# Fitting a helical minibinder to SlyA

The target was SlyA from Bacillota, a transcriptional regulator, and the starting design was a helical minibinder of 80 residues.

Target sequence: MADIRSNELYNALKRLNRQIYRYAHQAMPPKAGLHRGQIHLLFLISRNDGVIQRDLADSMDIRPSSLTEMLIKLEQEAFVVRKQDEKDQRIMHIHLTAKGKAAVKGFTEANAKLTAAIFNCLMAEEIEKMLELVQKISENLETLDNPDSGTGNGRGRQPHGHHPHHHWD

Starting design: MTEQEKLMEAALQELVAKFEEKKAQGDGSSETLRKIIESFVKKYKGIFSKREFEDVLYDLRQAYPDYAFDLDEEMDELLQ

Modelled complex:
């Protein structure tokens, strides 16, 4: 059974995620007709320019068709381009345009200020500890997503259709 | 949980149930989700604050990451 402290922590994390999302939305209003989610997607692409579309969808834990729908508007407005792989035409690479890079640059600067403000109450060692604890929980949840591994052999997880809602930055 | 928080959770479960029913009927489009959300907003107008609407829609967003952009758009519209 989960103890009272574990249940309190679970509820606190849920509330914290809502608070962070709401604060970020207020602090970083939509620009250039792009919603916050669209700019965040451009940011993810900026971290790995030329990323394979399927790999990006996998990292976001969404279906490839859903990522395609998200990218259509961005491509129509010239924030991204998609290019077929030279060796395998089934593979699509995603690149930022100059317009896409400019949009992300403003987000990157604003995001640094946002994260500094959110975590201003913590010392550097507290931030490091929280990162370690969050990663530990994340790794445990990845193990739990494979309930049929009753042997406990520690093998990698099979791809599955589950859609965790968070994508780690 | 406060009585308001219980009402918000009930509203979330209602949203999920309605959309899951439509998906089971083969109608899981973004437009179907938008219509469900519009009915939700109309039903709870004067009962939920803008913040409370945003919190419920955020929780719905976490349940449906494939619709995250649609839900971001709906939440942006609520702030207008």
């Amino acid at each position: 059974m989960a103890d009272i402290r574990s249940n309190e922590l679970y509820n606190a994390l849920k509330r914290l995620n809502r608070q962070i999302y709401r604060y970020a939305h207020q602090a970083m209003p939509p620009k250039a007709g792009l919603h916050r989610g669209q700019i965040h997607l451009l940011f993810l692409i900026s971290r790995n320019d030329g990323v394979i579309q399927r790999d990006l969808a996998d990292s976001m834990d969404i279906r490839p068709s859903s990522l395609t729908e998200m990218l259509i508007k961005l491509e129509q407005e010239a924030f991204v381009v998609r290019k077929q792989d030279e060796k395998d035409q089934r593979i699509m690479h995603i690149h930022l345009t100059a317009k896409g890079k400019a949009a992300v640059k403003g987000f990157t600067e604003a995001n640094a200020k946002l994260t500094a403000a959110i975590f201003n109450c913590l010392m550097a060692e507290e931030i490091e500890k929280m990162l370690e604890l969050v990663q530990k929980i994340s790794e445990n949840l990845e193990t739990l997503d494979n309930p049929d591994s009753g042997t406990g052999n520690g093998r990698g997880r099979q791809p599955h259709g589950h859609h965790p809602h968070h994508h780690w930055d | 949980m406060t009585e308001q928080e219980k009402l918000m959770e009930a509203a979330l479960q209602e949203l999920v149930a309605k959309f899951e029913e439509k998906k089971a009927q083969g109608d899981g489009s973004s437009e179907t989700l938008r219509k469900i959300i519009e009915s939700f907003v109309k039903k709870y107008k004067g009962i939920f604050s803008k913040r409370e609407f945003e919190d419920v829609l955020y929780d719905l967003r976490q349940a449906y990451p494939d619709y995250a952009f649609d839900l971001d758009e709906e939440m942006d519209e609520l702030l207008q």

The binder's third helix lay along the target helix bearing N17, R18, Y21 and R22. There the binder's Y58 rested against the first three, while its D55 and D59 formed salt bridges with R22 and R18, respectively. In the following loop, binder D66 engaged the target's R63 and S66. The fourth helix set F69 against the target's G37, Q38, L41 and M70, then ran past target Y21, H35 and H25.

All structures and effects described here were computed by comparing modelled interfaces, and none was measured. Each candidate was made from the best design so far, the incumbent, and judged against it.

## 1. D55E + P65N + F69Q

D55E + P65N + F69Q was predicted to destabilize the complex severely. The candidate had no reliable placement on the target, so its contacts could not be read. The substitutions lengthened the acid paired with target R22, removed a loop proline near target I62, and put a polar amide where F69 had met target L41 and M70. Losing that hydrophobic contact was a plausible cause, though any of the three could have contributed. The starting design remained the incumbent.

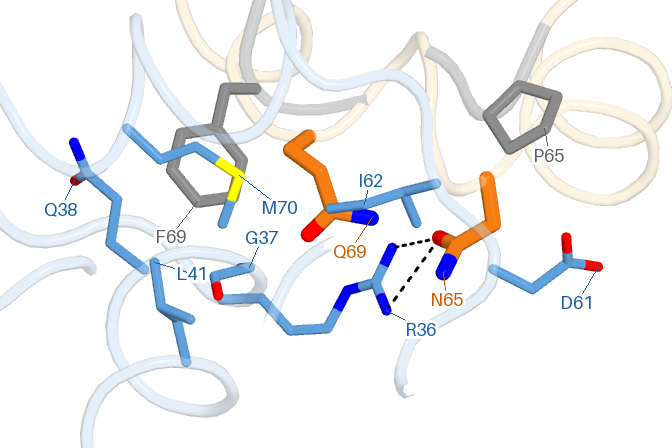
F69Q and P65N are shown near target G37, L41, I62 and M70, with old side chains in gray, new ones in orange and target residues in blue. Dashes in these pictures mark polar contacts in a single prediction; the text counts only contacts that most of the models share.

## 2. F69L + M75I + Q80S

With F69L + M75I + Q80S, predicted binding went up. The binder shifted, and L69 settled against the target's M60, I62 and L67, a different hydrophobic patch from the one phenylalanine had used. Binder I75 kept methionine's contact with target Y21, while position 80 made no lasting contact before or after.

Binder D66 traded its earlier polar contacts for a backbone-to-backbone hydrogen bond with target R63. The binder also gained a hydrogen bond from S30 to target R63 and a salt bridge from D55 to target R18. The smaller leucine may have allowed this reseating, but its share was not isolated. All three substitutions were carried forward.

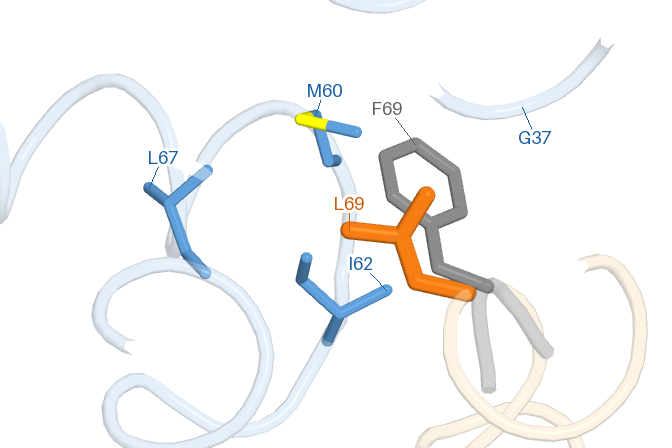
F69L is shown with target G37, M60, I62 and L67, the old binder laid onto the new pose.

## 3. R51E + Q62N + D72E

Once R51E + Q62N + D72E was in the sequence, expected affinity was lower. Binder R51 had sat close to the like-charged target R22, and glutamate turned that encounter into a salt bridge. However, binder E72 bonded to the backbone of target G37 in place of Y21, and binder N62 lost a faint contact with target N17. The pose moved: binder D66 regained its salt bridge to target R63, but S30 lost its hydrogen bond to that arginine. New charge pairs were evidently not enough, and the incumbent stayed.

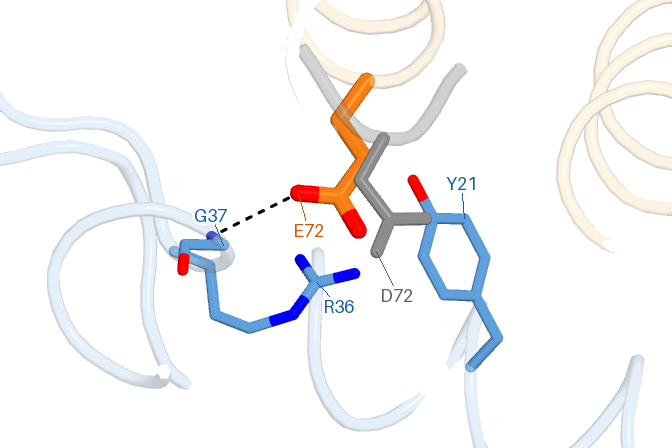
D72E is shown with target Y21, R36 and G37.

## 4. Q62D + D66E + D76A

The Q62D + D66E + D76A form gripped the target less tightly in the model. Binder E66 preserved the backbone bond to target R63 and added contact with target I62, while binder D62 no longer reached target N17. Alanine at binder position 76 still touched target H35 but could not make aspartate's hydrogen bonds to H25 and H35. Those lost bonds offered the simplest explanation, although binder R61 also left target Y21. The candidate was dropped.

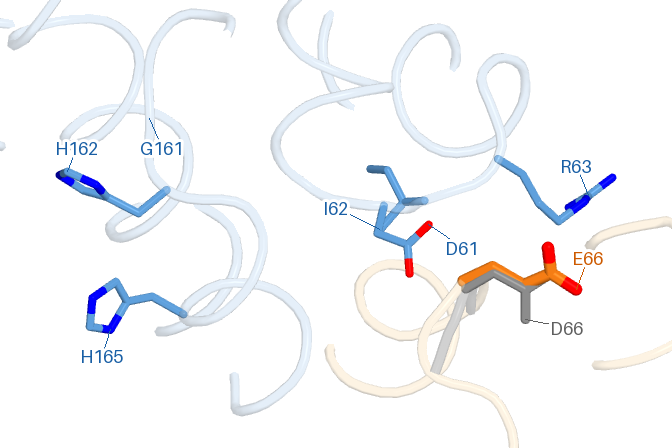
D66E is shown with target D61, I62 and R63.

## 5. E54M + D66E + L79F

For E54M + D66E + L79F, the prediction was stronger binding. Binder position 54 gave up a salt bridge with target R22, and methionine spread across target Y21, R22 and H25. Its flexible, nonpolar chain probably suited the two rings and the hydrocarbon stem of the arginine. Binder E66 again reached target I62, and binder F79 formed a backbone hydrogen bond with target H25, which leucine had only grazed.

Elsewhere, binder S30 gained a hydrogen bond to target E69 and S80 met target P30, while D55 lost its bridge to target R18. Since D66E had also appeared in the weaker candidate 4, its own value remained uncertain. This candidate became the incumbent.

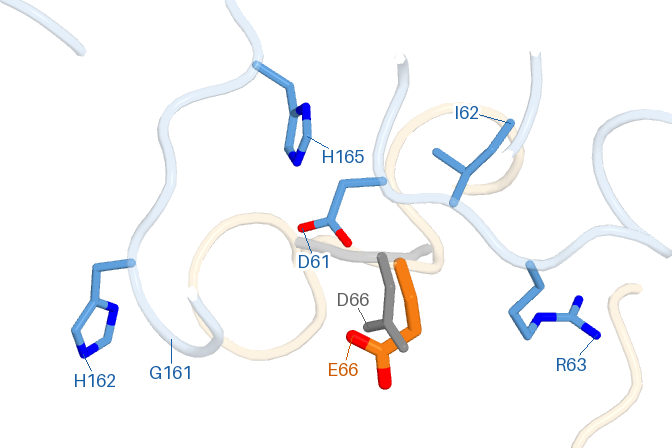
D66E is shown beside target D61, I62 and R63.

## 6. D55N + Y67D + F79K

D55N + Y67D + F79K was computed to destabilize the complex greatly, and no dependable pose emerged. Asparagine removed the charge that binder D55 had paired with target R22. Aspartate removed the ring that binder Y67 had laid against target R63, and lysine brought a positive charge near target H25. The cost could not be divided among them, and none was kept.

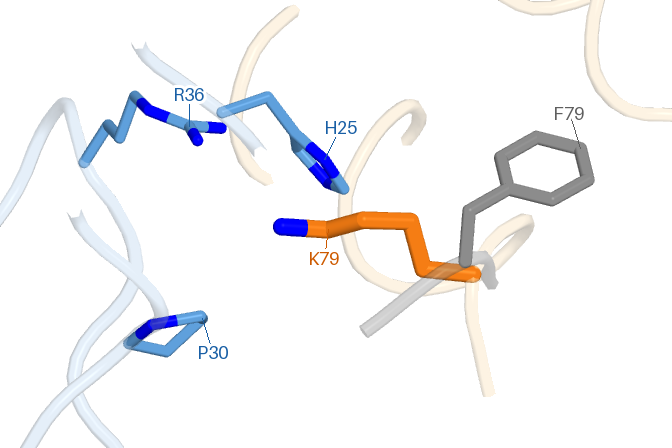
F79K is shown with target H25, P30 and R36.

## 7. L69M

With L69M alone, predicted binding went down. The binder's leucine had touched target G37, M60 and I62, and methionine kept these contacts while extending to L41 and M70. The wider reach did not explain the loss. One possibility was that a compact, branched side chain fitted the patch better than a long one that had to give up more freedom on binding. Leucine was retained.

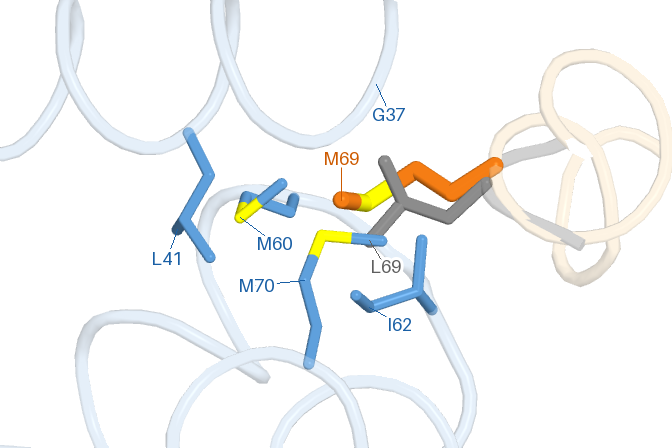
L69M is shown among target G37, L41, M60, I62 and M70.

## 8. G28A + S29R + R61E

With G28A + S29R + R61E in place, modelled affinity was much lower. Binder positions 28 and 29 had brushed target R63. Alanine still did, but the new arginine made no lasting contact, perhaps because of like-charge repulsion. Binder E61 stayed against target Y21 and hydrogen-bonded to it, whereas R61 had bonded to target H167.

The pose shifted, and despite some new contacts, binder L69 came away from target M60 and I62, and binder S30 from target R63. Unseating the leucine may have outweighed the gains. The incumbent was unchanged.

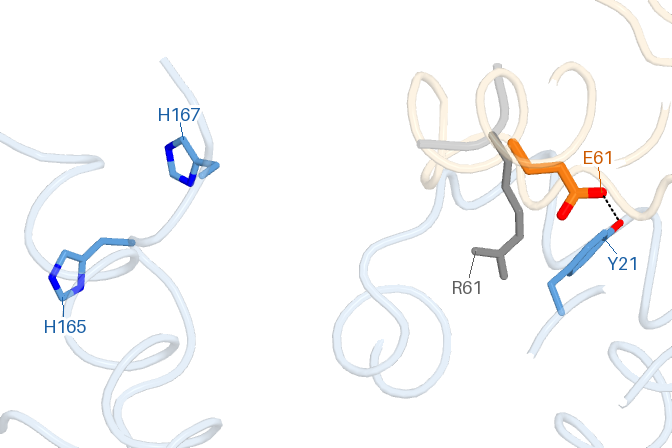
R61E is shown with target Y21, H165 and H167.

## 9. Y58I

The Y58I form was predicted to grip the target far more tightly. Binder Y58 had touched target N17, R18 and Y21, and isoleucine kept only R18 and Y21. The binder's E73 also lost contact with target H35, and its S80 with target P30.

The gain belonged to this one substitution, yet the contacts did not account for it. A smaller, fully nonpolar side chain may have nested between the target's arginine stem and tyrosine ring with less crowding. Y58I joined the incumbent.

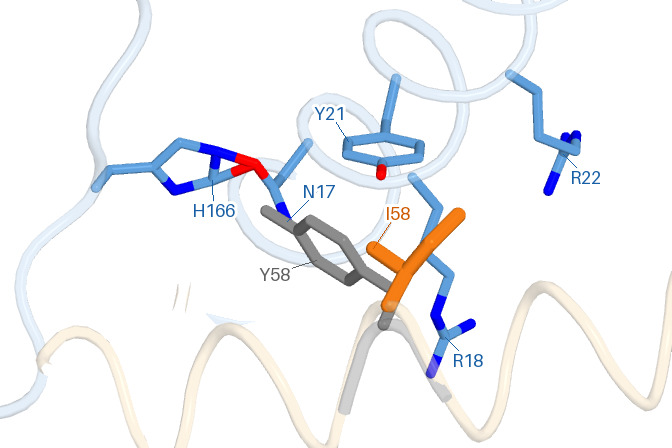
Y58I is shown with target N17, R18, Y21 and R22.

## 10. R51F + E66F + D70F

The forecast for R51F + E66F + D70F was sharply weaker binding. Binder F51 stayed against target R22 without the charge repulsion. Binder F66 touched target D61, I62, R63 and W168 but lacked the backbone bond to R63. Binder D70 had made a salt bridge with target R63 and a hydrogen bond with target S66, and phenylalanine merely skimmed that serine. Binder S30 also lost its bond to target E69. This polar region appeared to need bonding partners more than aromatic bulk, and the candidate was set aside.

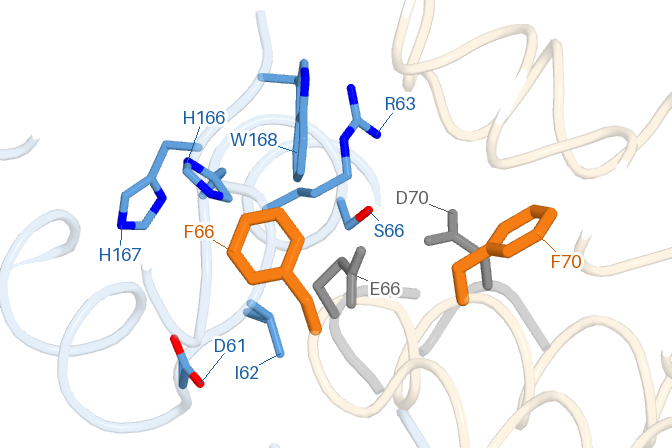
E66F and D70F are shown with target D61, I62, R63, S66 and W168.

## 11. D59Y + Q62M + D72Y

D59Y + Q62M + D72Y strongly destabilized the predicted complex, leaving the binder's position uncertain. Tyrosines replaced binder D59, the salt-bridge partner of target R18, and binder D72, which had hydrogen-bonded to target Y21. Binder Q62 had been only marginally in touch with target N17. Lost polar bonds and added bulk were both plausible causes, and the incumbent stood.

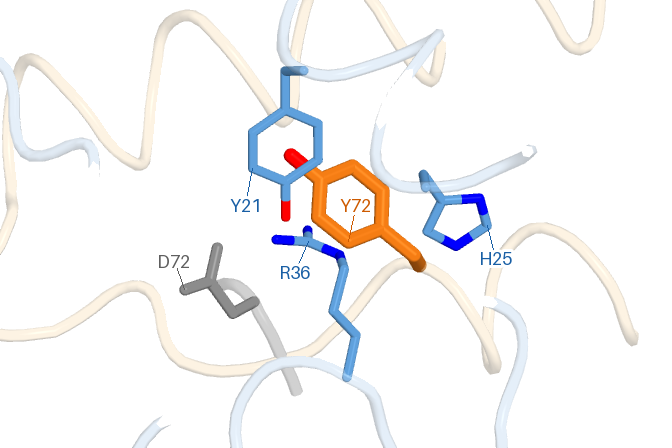
D72Y is shown with target Y21, H25 and R36, the variant laid onto the earlier design's pose.

## 12. S30P + A63F + D76N

With S30P + A63F + D76N, computed binding fell. Lacking a hydroxyl, binder P30 lost serine's hydrogen bonds to target R63 and E69. Binder N76 still touched target H35 but no longer bonded to H25, and binder position 63 remained away from the interface. Binder D70 also lost its salt bridge to target R63. New hydrogen bonds from binder Y67, E73 and F79 apparently did not compensate, so the substitutions were discarded.

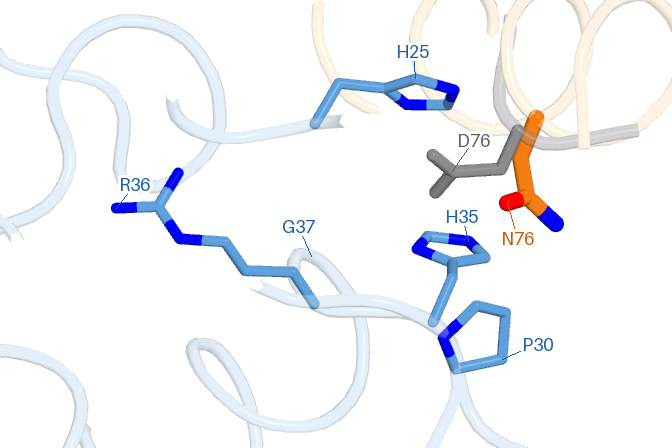
D76N is shown with target H25, P30, H35, R36 and G37.

## 13. I58T

Once I58T was introduced, predicted affinity was lower. Threonine touched target R18 and Y21 as the binder's isoleucine had, while binder L69 exchanged target M60 for M70. Threonine shares isoleucine's branch point but is smaller and carries a hydroxyl, which suggested that this site rewarded nonpolar surface as well as shape. Isoleucine stayed.

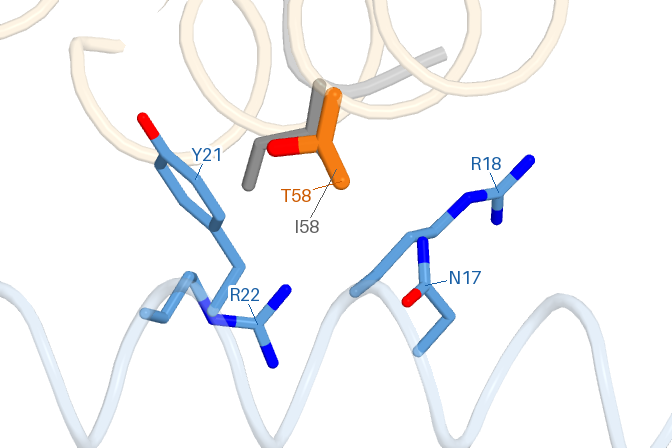
I58T is shown with target N17, R18, Y21 and R22.

## 14. R51L + I58V + D76Q

The R51L + I58V + D76Q form was expected to hold the target less tightly. Binder L51 remained against target R22, V58 against target R18 and Y21, and Q76 kept aspartate's contacts with target H25 and H35. Binder F79 even came to rest on target H25. These contacts gave no clear reason for the decline. Valine may have underfilled the site, but it was not tested alone. The incumbent was kept.

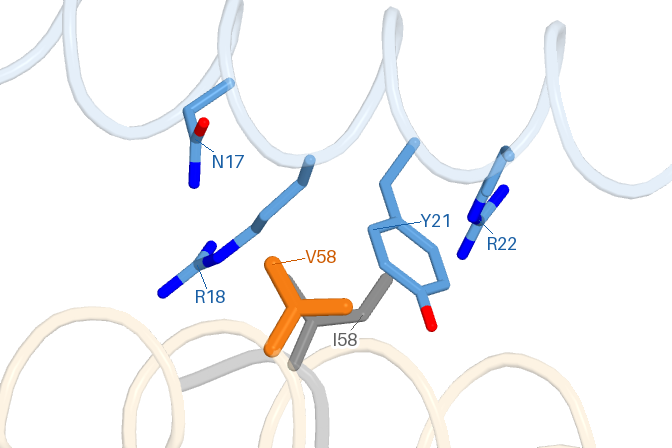
I58V is shown with target N17, R18, Y21 and R22.

## 15. I58D

For I58D, the prediction was far weaker binding, with no trustworthy pose. An acid beside target R18 might have formed a salt bridge, but the binder's isoleucine had been making nonpolar contact there and with target Y21. Placing a short, charged group in that space probably sacrificed the packing and carried a cost for shedding water. The substitution was rejected.

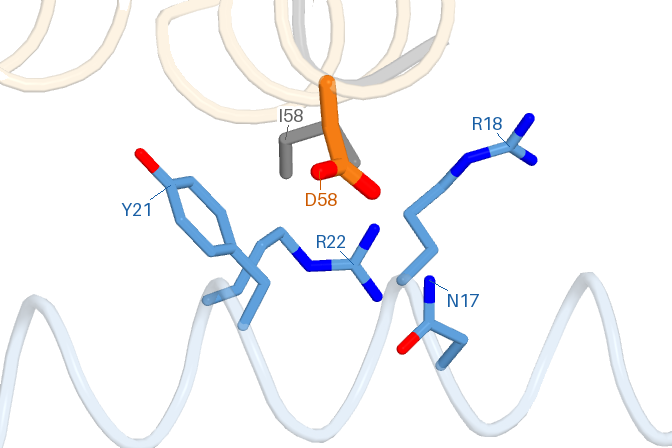
I58D is shown with target N17, R18, Y21 and R22.

## What SlyA favored in a binder

The best design was candidate 9, which carried E54M + Y58I + D66E + F69L + M75I + L79F + Q80S. It was predicted to bind far better than the starting design, with a confidently modelled interface.

Final design: MTEQEKLMEAALQELVAKFEEKKAQGDGSSETLRKIIESFVKKYKGIFSKREFMDVLIDLRQAYPEYALDLDEEIDELFS

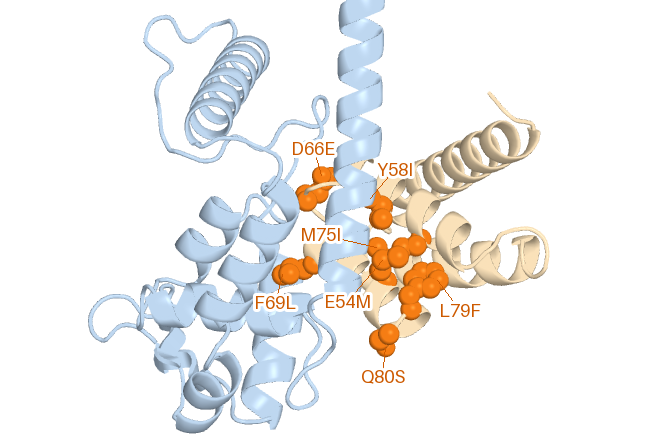
The whole final complex is shown with the target in pale blue, the binder in pale orange and the side chains that differ from the start as orange spheres.

The predictions favored medium-sized nonpolar side chains at two binder positions, each supported by single substitutions. At 58, against target R18 and Y21, isoleucine outperformed tyrosine, threonine and aspartate. At 69, against target M60, I62 and L67, leucine outperformed methionine. Binder M54 and I75 added nonpolar contact around target Y21, although both arrived with other changes.

Around these, the favored designs kept polar partners, on evidence from combined substitutions. Binder D55 and D59 paired with target R22 and R18, while binder D72 and D76 hydrogen-bonded to target Y21 and H25. Target R63 was held by the hydroxyl of binder S30, the backbone of E66, the ring of Y67 and the charge of D70.

The predictions argued against a polar or charged residue at binder position 58, against replacing the interface acids with aromatic rings, and against removing the hydrogen-bonding groups at binder positions 30 and 76. No candidate that relieved the like-charge contact between binder R51 and target R22 improved, though each carried other changes. Overall, the models favored snug nonpolar fit within an intact polar rim over simply touching more of the target.